The binder covers a mostly helical surface of a bacterial dTTP/UTP pyrophosphatase, where aromatic side chains, a methionine and a valine lie among glutamines and acidic residues. The binder itself is a three-helix miniprotein of 66 residues. Every structure and binding outcome described here is computed, not measured.

Target sequence: MAQKKLILASGSPRRKELLEALGIEFSVQTANTPEDYPLDLAVMDIPVHIATSKAKAVAALDNAQNIVLAADTIVVLEGRVLGKPKDADEAKSFLNLLSGKTHQVFTGVCLYYDGAPHGFAIKTDVHFTKLTAEQINFYVAQYNPLDKAGAYGIQEWIGMVGIDEIHGDYYNVVGLPVSAVSKALAALGF

Starting binder: GEEDLEAARALIAPIMRRMARLMPSKDPEDREERRELREVLQELFKEPELFQVMYEVHKVVLKEFF

This is the structural model for those sequences.
């Protein structure tokens, strides 16, 4: 009997590296999907909705009915979703907003198999110390975090010097809740 | 000088490597060590001549863990 293969429906180098660390064979395939979502969704449901759209789009391209894994990560501060900054000025603005506060990071995961989506969300609480203008300017100039929700990566310099409390899964903030994903994939035979 | 920058790299690199290893841990003792190392890095960041060294060292460390 042929075993189903795993497809990662993400172009994120971080998600690829995290999934590789689990020792699971997979291929990468992406599709263009709208990132819009129903405006009345609860915050934790937003990234699951987006991950599900990504997984369905890739599954529609796969004739072998392989298992498709997709994810989406959002940063939430006091109920406001902070997306990817448009430019360096917005990146600095986001970091000023996060400075000295606790925010939530939600990663939604969708596994598409047996003709249906199977989704879940993981929350991690993250606290920044108060960040100086010098720290923010240095980080934005050197790391150019325009591809990251909330304008930061926890694994980058600003996480080392600026994040003092993490309640939950660190890898969830990086972009993939590897413990929960590993458990879900093991149940599917990976 | 060059010797001061090399001494700074020798100080910073093991701190960043240890922090990268500890960042995912939920263990309370690891969290306390992370706090102590973070305070050292924050103190070093008060020296503008060290900014490029910190970036260069972190770039290397980041590739070792990702």
């Amino acid at each position: 009997m042929a075993q189903k293969k795993l497809i990662l429906a993400s172009g994120s180098p971080r998600r690829k590296e995290l999934l590789e660390a689990l020792g699971i064979e997979f291929s990468v395939q992406t599709a263009n999907t709208p990132e819009d979502y129903p405006l009345d969704l609860a915050v934790m449901d937003i990234p699951v909705h987006i991950a599900t759209s990504k997984a369905k789009a890739v599954a529609a391209l796969d004739n072998a009915q392989n298992i498709v894994l997709a994810a989406d990560t959002i940063v939430v501060l006091e109920g406001r979703v902070l997306g990817k900054p448009k430019d360096a000025d917005e990146a600095k603005s986001f970091l000023n907003l996060l400075s000295g506060k606790t925010h939530q990071v939600f990663t939604g995961v969708c596994l598409y198999y047996d003709g249906a989506p199977h989704g879940f969300a993981i929350k991690t609480d993250v606290h920044f110390t108060k960040l100086t203008a010098e720290q923010i300017n240095f980080y934005v100039a050197q790391y150019n975090p325009l591809d990251k929700a909330g304008a930061y990566g926890i694994q980058e310099w600003i996480g080392m010097v600026g994040i003092d409390e993490i309640h939950g899964d660190y890898y969830n903030v990086v972009g993939l809740p590897v413990s929960a994903v590993s458990k879900a994939l093991a149940a599917l035979g990976f | 000088g060059e010797e001061d920058l090399e001494a700074a790299r020798a100080l910073i690199a093991p701190i960043m490597r240890r922090m990268a290893r500890l960042m995912p841990s939920k263990d309370p003792e690891d969290r306390e060590e992370r706090r102590e190392l973070r305070e050292v890095l924050q103190e070093l960041f008060k020296e503008p001549e060290l900014f490029q060294v910190m970036y260069e060292v972190h770039k290397v460390v980041l590739k070792e863990f990702f």

Each trial mutates the working design, meaning the best binder so far, and mutations are carried forward only where stated.

We begin with F45Y in helix 2, where Phe45 rests against the target's Glu134, Gln135, Phe138 and Trp157. As far as predicted binding goes, F45Y is strongly detrimental. The tyrosine keeps only Trp157, which the binder's Met54 no longer reaches. The site probably cannot take the added hydroxyl without rearranging.

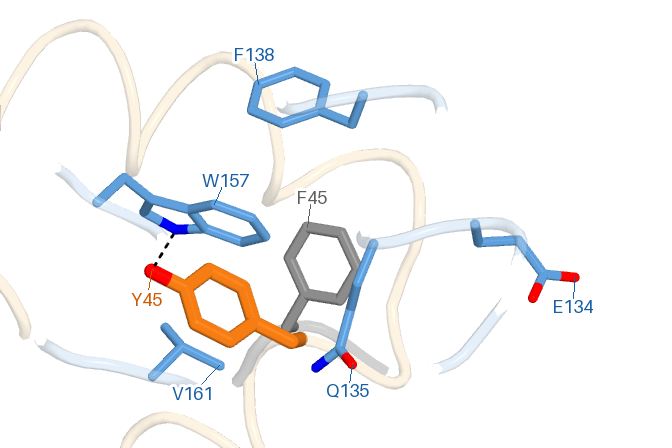
F45Y beside Glu134, Gln135, Phe138 and Trp157, with the old side chain gray, the new one orange and target residues blue. Each close-up shows one of several predicted models, with close polar atoms joined by dashes; the description keeps to bonds found in a majority of the models.

R31S and L62I come together. Arg31 hydrogen-bonds to the backbone of target Ile166, and Leu62, in helix 3, touches target Gln155. The pair reduces predicted binding relative to the working design. Ile62 adds target Glu156, but Ser31 holds nothing steadily, so the arginine's lost reach is a plausible, though unisolated, cause.

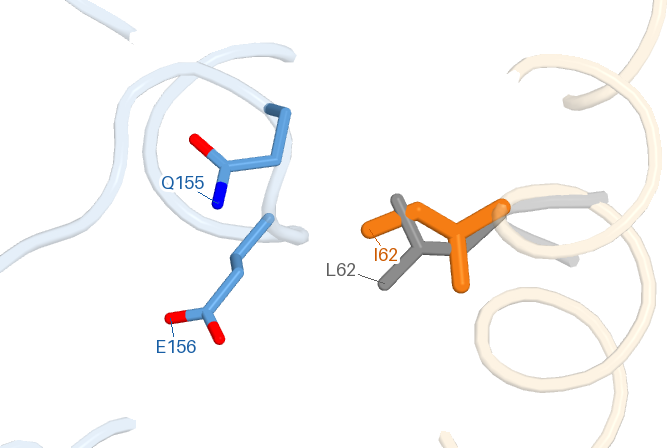
L62I beside target Gln155 and Glu156.

H58N changes a helix 3 histidine that hydrogen-bonds to target Tyr143 and the backbone of Gln155 and Trp157, while also touching Glu156 and Met160. All told, the variant is predicted to bind more strongly, and it becomes the working design. Asn58 keeps the bonds to Tyr143 and Trp157 but releases Gln155 and Met160, and the binder's Arg31 loses its backbone bond. Contacts alone do not explain the gain; perhaps a smaller polar group fits more comfortably.

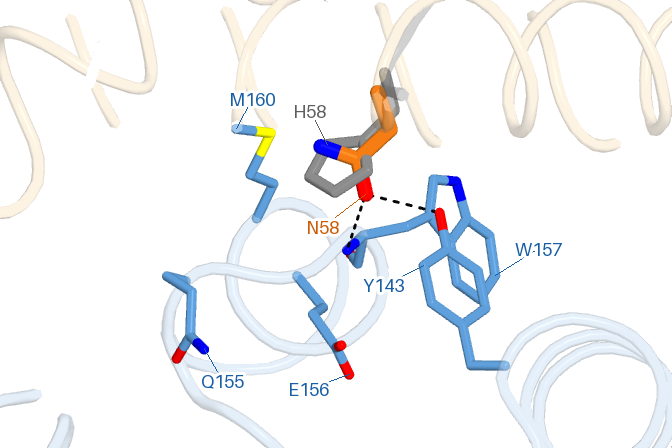
H58N among target Tyr143, Gln155, Glu156, Trp157 and Met160.

A20T alters a helix 1 alanine that just grazes target Met160. For modelled binding, the mutation is neutral. Threonine grazes the same residue, suggesting a peripheral position with a little room to spare.

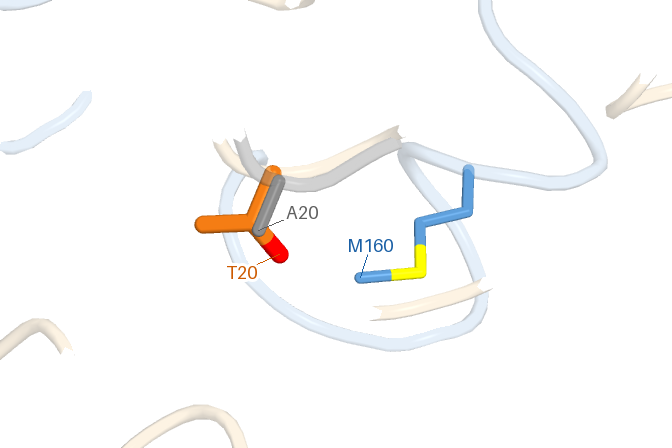
A20T near target Met160.

M16R and R31N replace Met16, which lies against target Met160 from helix 1, and Arg31, currently without a steady partner. Their effect is to cut predicted binding sharply. The binder can no longer be placed reliably, so there are no new contacts to read. I suspect the cost of putting a charge into a hydrophobic contact, but neither mutation is tested alone.

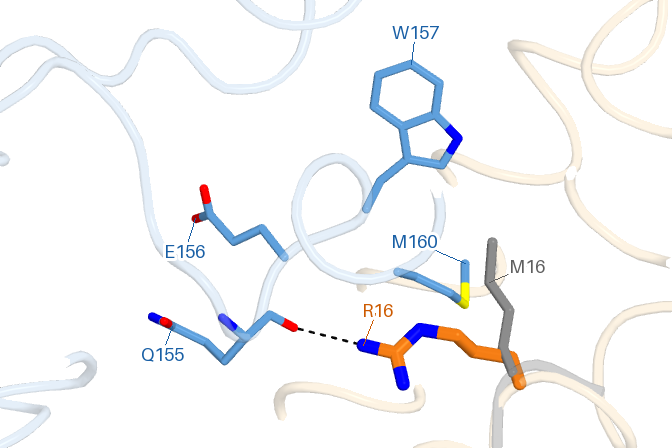
M16R with target Gln155, Glu156, Trp157 and Met160.

R38N shortens a helix 2 arginine that lies along target Val161 and Asp164. Overall, this variant is expected to bind more weakly. Asn38 gains hydrogen bonds to the backbone of target Met160 and Val161, yet the binder's Phe45 slips off target Glu134 and Phe138. The new bonds may come at the price of good packing elsewhere.

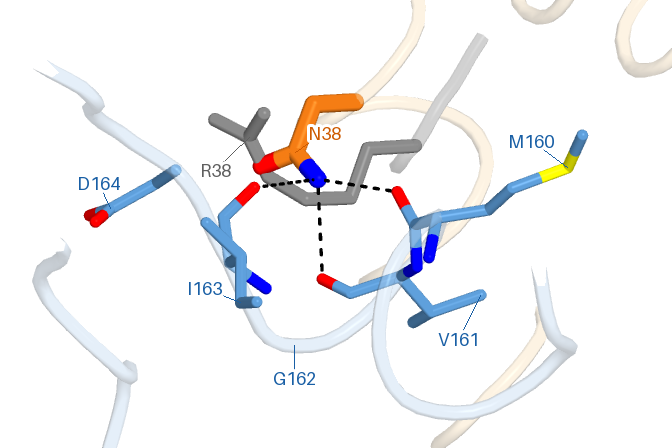
R38N alongside the target stretch from Met160 to Asp164.

L41P replaces a helix 2 leucine in contact with target Val161. In terms of computed binding, it is detrimental. Pro41 makes no lasting contact, and the binder's Gln42 loses its hydrogen bond to the Val161 backbone. Proline lacks the amide hydrogen a helix needs, so local distortion probably compounds the loss of the leucine.

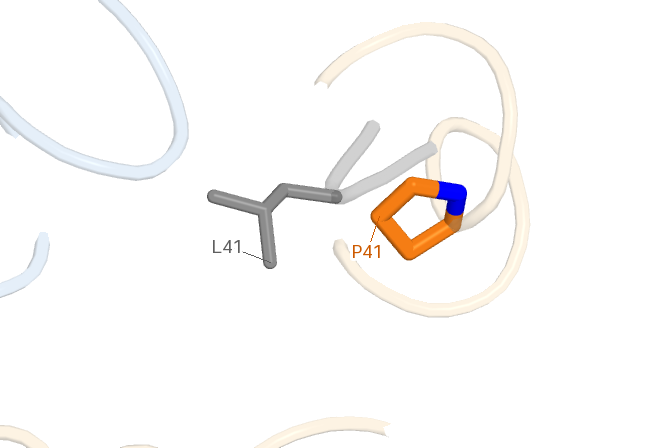
L41P, with the old binder laid onto the new pose and no target residue close enough to draw.

F51H and L62I both fall in helix 3, where Phe51 touches target Glu134 and Phe138 and Leu62 touches target Gln155. Together they improve predicted binding, and both join H58N in the working design. His51 keeps Phe138, Ile62 adds target Glu156, and the binder's Gln52 now hydrogen-bonds to target Gln142. A more polar ring may suit this partly polar edge, although the credit cannot be divided between the mutations.

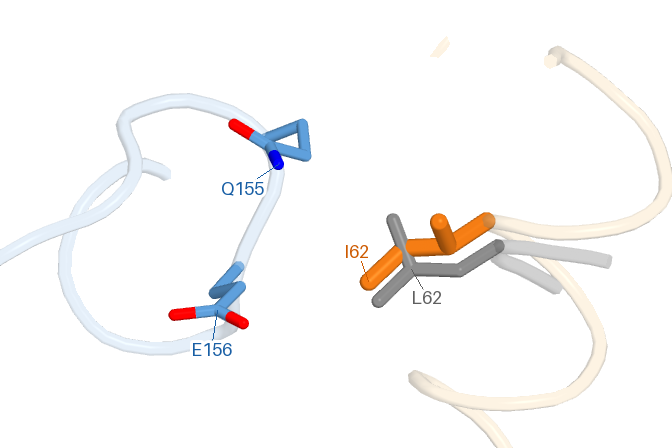
L62I next to target Gln155 and Glu156.

F66S removes the binder's terminal ring, which touches the target's Glu17, Leu18, Gln155 and Val174. On balance, the variant is predicted to bind no differently. Ser66 keeps only Glu17, and a salt bridge that the working design now makes from Arg31 to target Glu165 disappears. A chain end is often mobile, which may explain why its contacts matter so little.

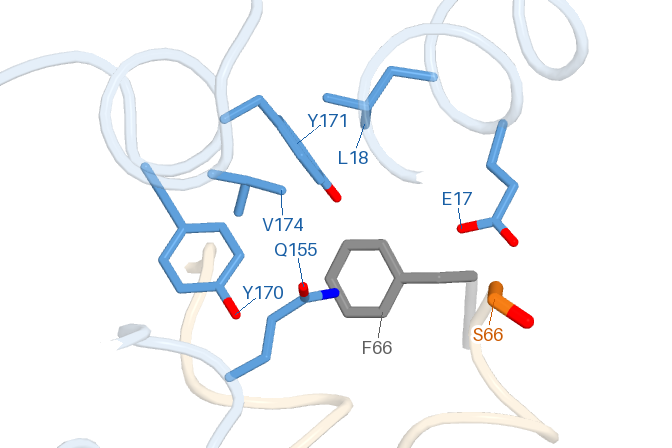
F66S with target Glu17, Leu18, Gln155 and Val174.

R34V swaps a helix 2 arginine that only brushes target Asp164. As far as binding goes, the prediction is neutral. Val34 has no steady partner, and the bridge from Arg31 to target Glu165 again drops out. Neither arginine's contact seems to contribute much here.

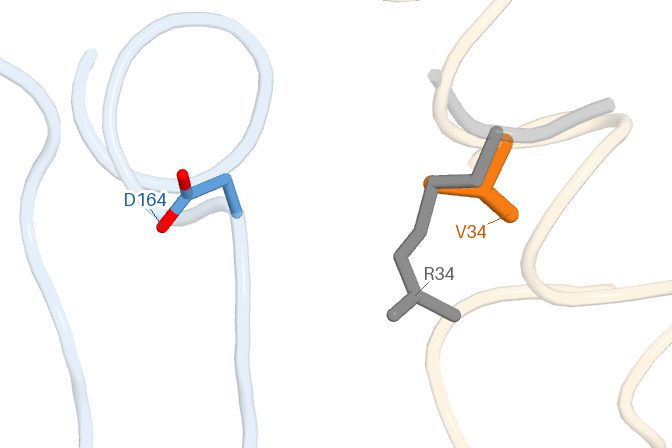
R34V near target Asp164.

N58W replaces the asparagine that hydrogen-bonds to target Tyr143 and the Trp157 backbone. Relative to the working design, it greatly reduces predicted binding. Trp58 touches target Tyr143, Glu156 and Met160 and bonds to the Gln155 backbone, but loses the asparagine's hydrogen bonds and its contact with Trp157. The indole is probably too bulky to sit as the amide does.

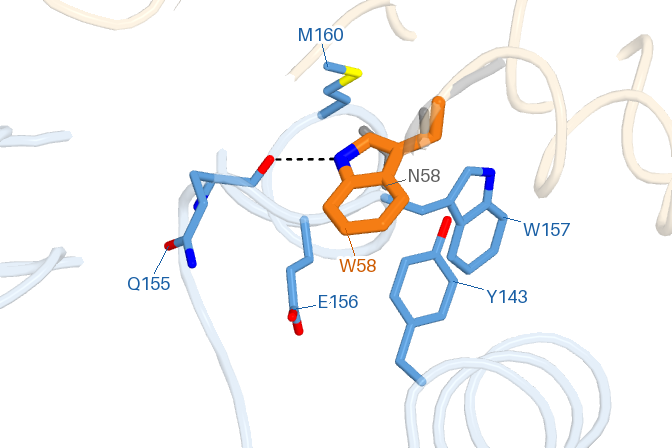
N58W among target Tyr143, Gln155, Glu156, Trp157 and Met160.

R31S and F45Y change the arginine paired with target Glu165 and the ring seated against target Glu134, Gln135, Phe138 and Trp157. All told, the modelled variant binds more weakly. Ser31 loses the salt bridge, while Tyr45 this time keeps most of the packing and hydrogen-bonds to the backbone of Glu134 and Gln135. Those bonds may not repay stripping water from the hydroxyl, though the serine could share the blame.

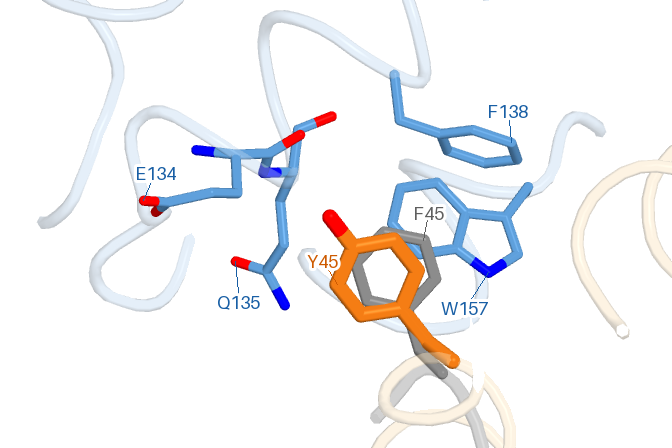
F45Y against target Glu134, Gln135, Phe138 and Trp157.

N58S trims the asparagine lying against target Tyr143, Glu156 and Trp157. For predicted binding, the mutation is neutral. Ser58 retains only the hydrogen bond to Tyr143. Read alongside histidine and tryptophan, this suggests that making that bond with a small side chain matters more than contact area.

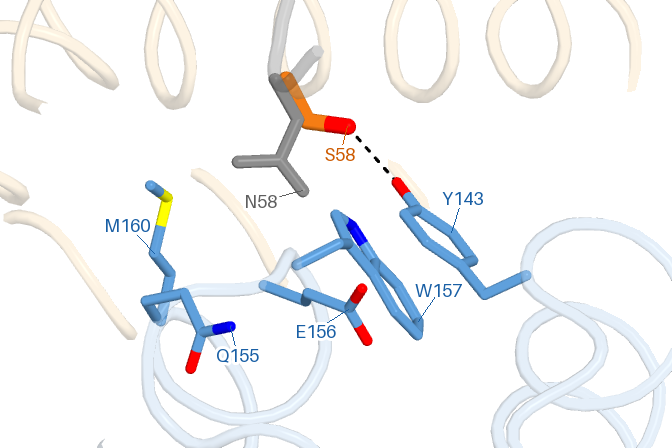
N58S with target Tyr143, Glu156 and Trp157.

F45V and H51N remove two rings that share target Phe138, with Phe45 also reaching Glu134, Gln135 and Trp157. The combination lowers computed binding. Asn51 still touches Phe138, but Val45 reaches only Trp157, and the binder's Leu41 leaves target Val161. Valine probably underfills the site, although its effect is not isolated.

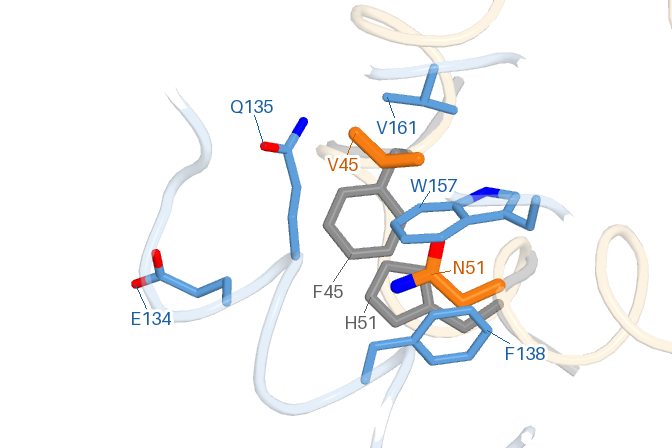
F45V and H51N with target Glu134, Gln135, Phe138, Trp157 and Val161.

P24H and F45W alter a loop proline resting on target Tyr170 and Tyr171, along with the same helix 2 phenylalanine. Taken together, they are predicted to weaken binding. Trp45 keeps all of the phenylalanine's partners, whereas His24 loses Tyr171. That loss or crowding by the larger ring could be responsible.

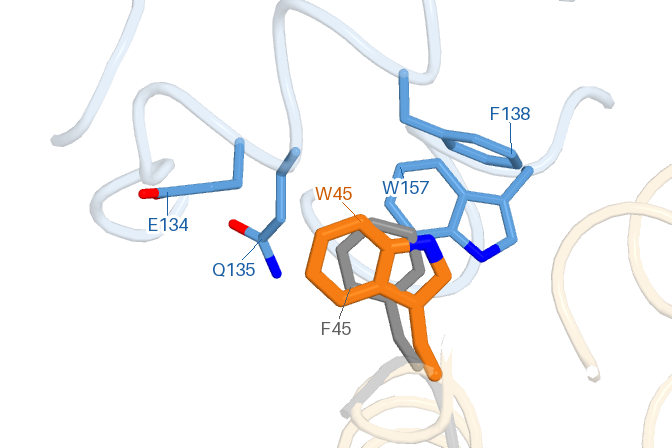
F45W beside target Glu134, Gln135, Phe138 and Trp157.

R31K exchanges the helix 2 arginine bridging to target Glu165 for another positive residue. As regards expected binding, it is neutral. Lys31 finds no steady contact, which again suggests that the salt bridge is dispensable, perhaps because water competes for it.

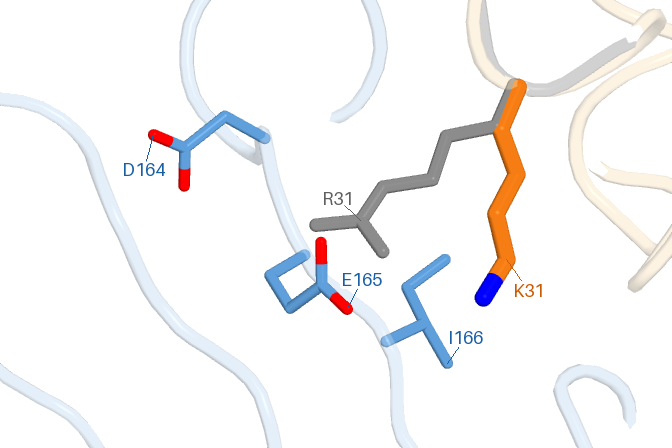
R31K near target Asp164, Glu165 and Ile166.

M23Y and R38L change Met23, which touches target Tyr170 from helix 1, and Arg38, which lies along target Val161 and Asp164. The pair does essentially nothing to predicted binding. Tyr23 adds target Ile154, Gly159 and Ile166, bonding to the Gly159 backbone, and Leu38 adds target Met160 and Ile163. Meanwhile the binder's Gln52 loses its bond to target Gln142, so gains at one end may be offset at the other.

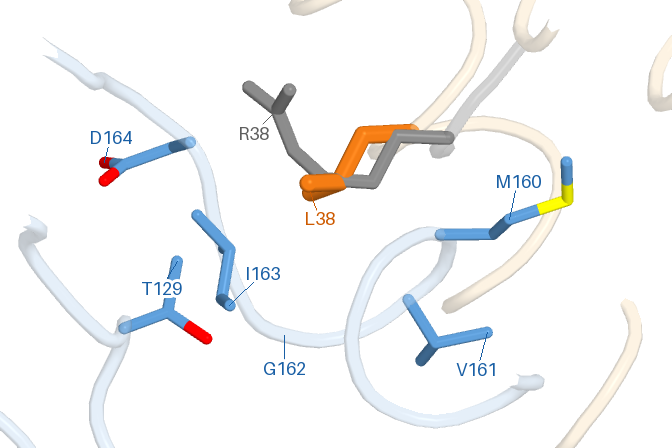
R38L with target Met160, Val161, Ile163 and Asp164.

The best design overall carries F51H, H58N and L62I. It has a confidently modelled interface and is predicted to bind far better than the starting binder.

Final binder: GEEDLEAARALIAPIMRRMARLMPSKDPEDREERRELREVLQELFKEPELHQVMYEVNKVVIKEFF

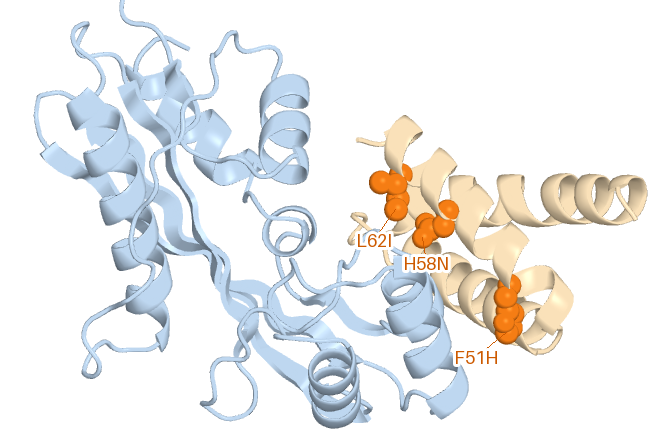
The final complex, with the target pale blue, the binder pale orange and the side chains changed by F51H, H58N and L62I as orange spheres.

The predictions favor a binder that covers the target's Phe138, Trp157, Met160 and Val161 with well-fitted hydrophobic side chains. That means phenylalanine at binder position 45, leucine at 41 and probably methionine at 16. Position 58 wants a small polar residue, asparagine or serine, that can hydrogen-bond to target Tyr143. His51 and Ile62 are favored as a pair, Pro24 is worth keeping against the target's tyrosines, and position 38 seems to prefer some aliphatic length. Positions 20, 34 and 66 tolerate the substitutions tried, as does position 31 with lysine.

The predictions argue against a large ring at 58, proline at 41, asparagine at 38 and tyrosine at 45. Less certainly, because they come only in pairs, they also disfavor arginine at 16, serine at 31, and valine or tryptophan at 45. On this surface, extra contacts and hydrogen bonds appear to count for less than a side chain of suitable size and polarity.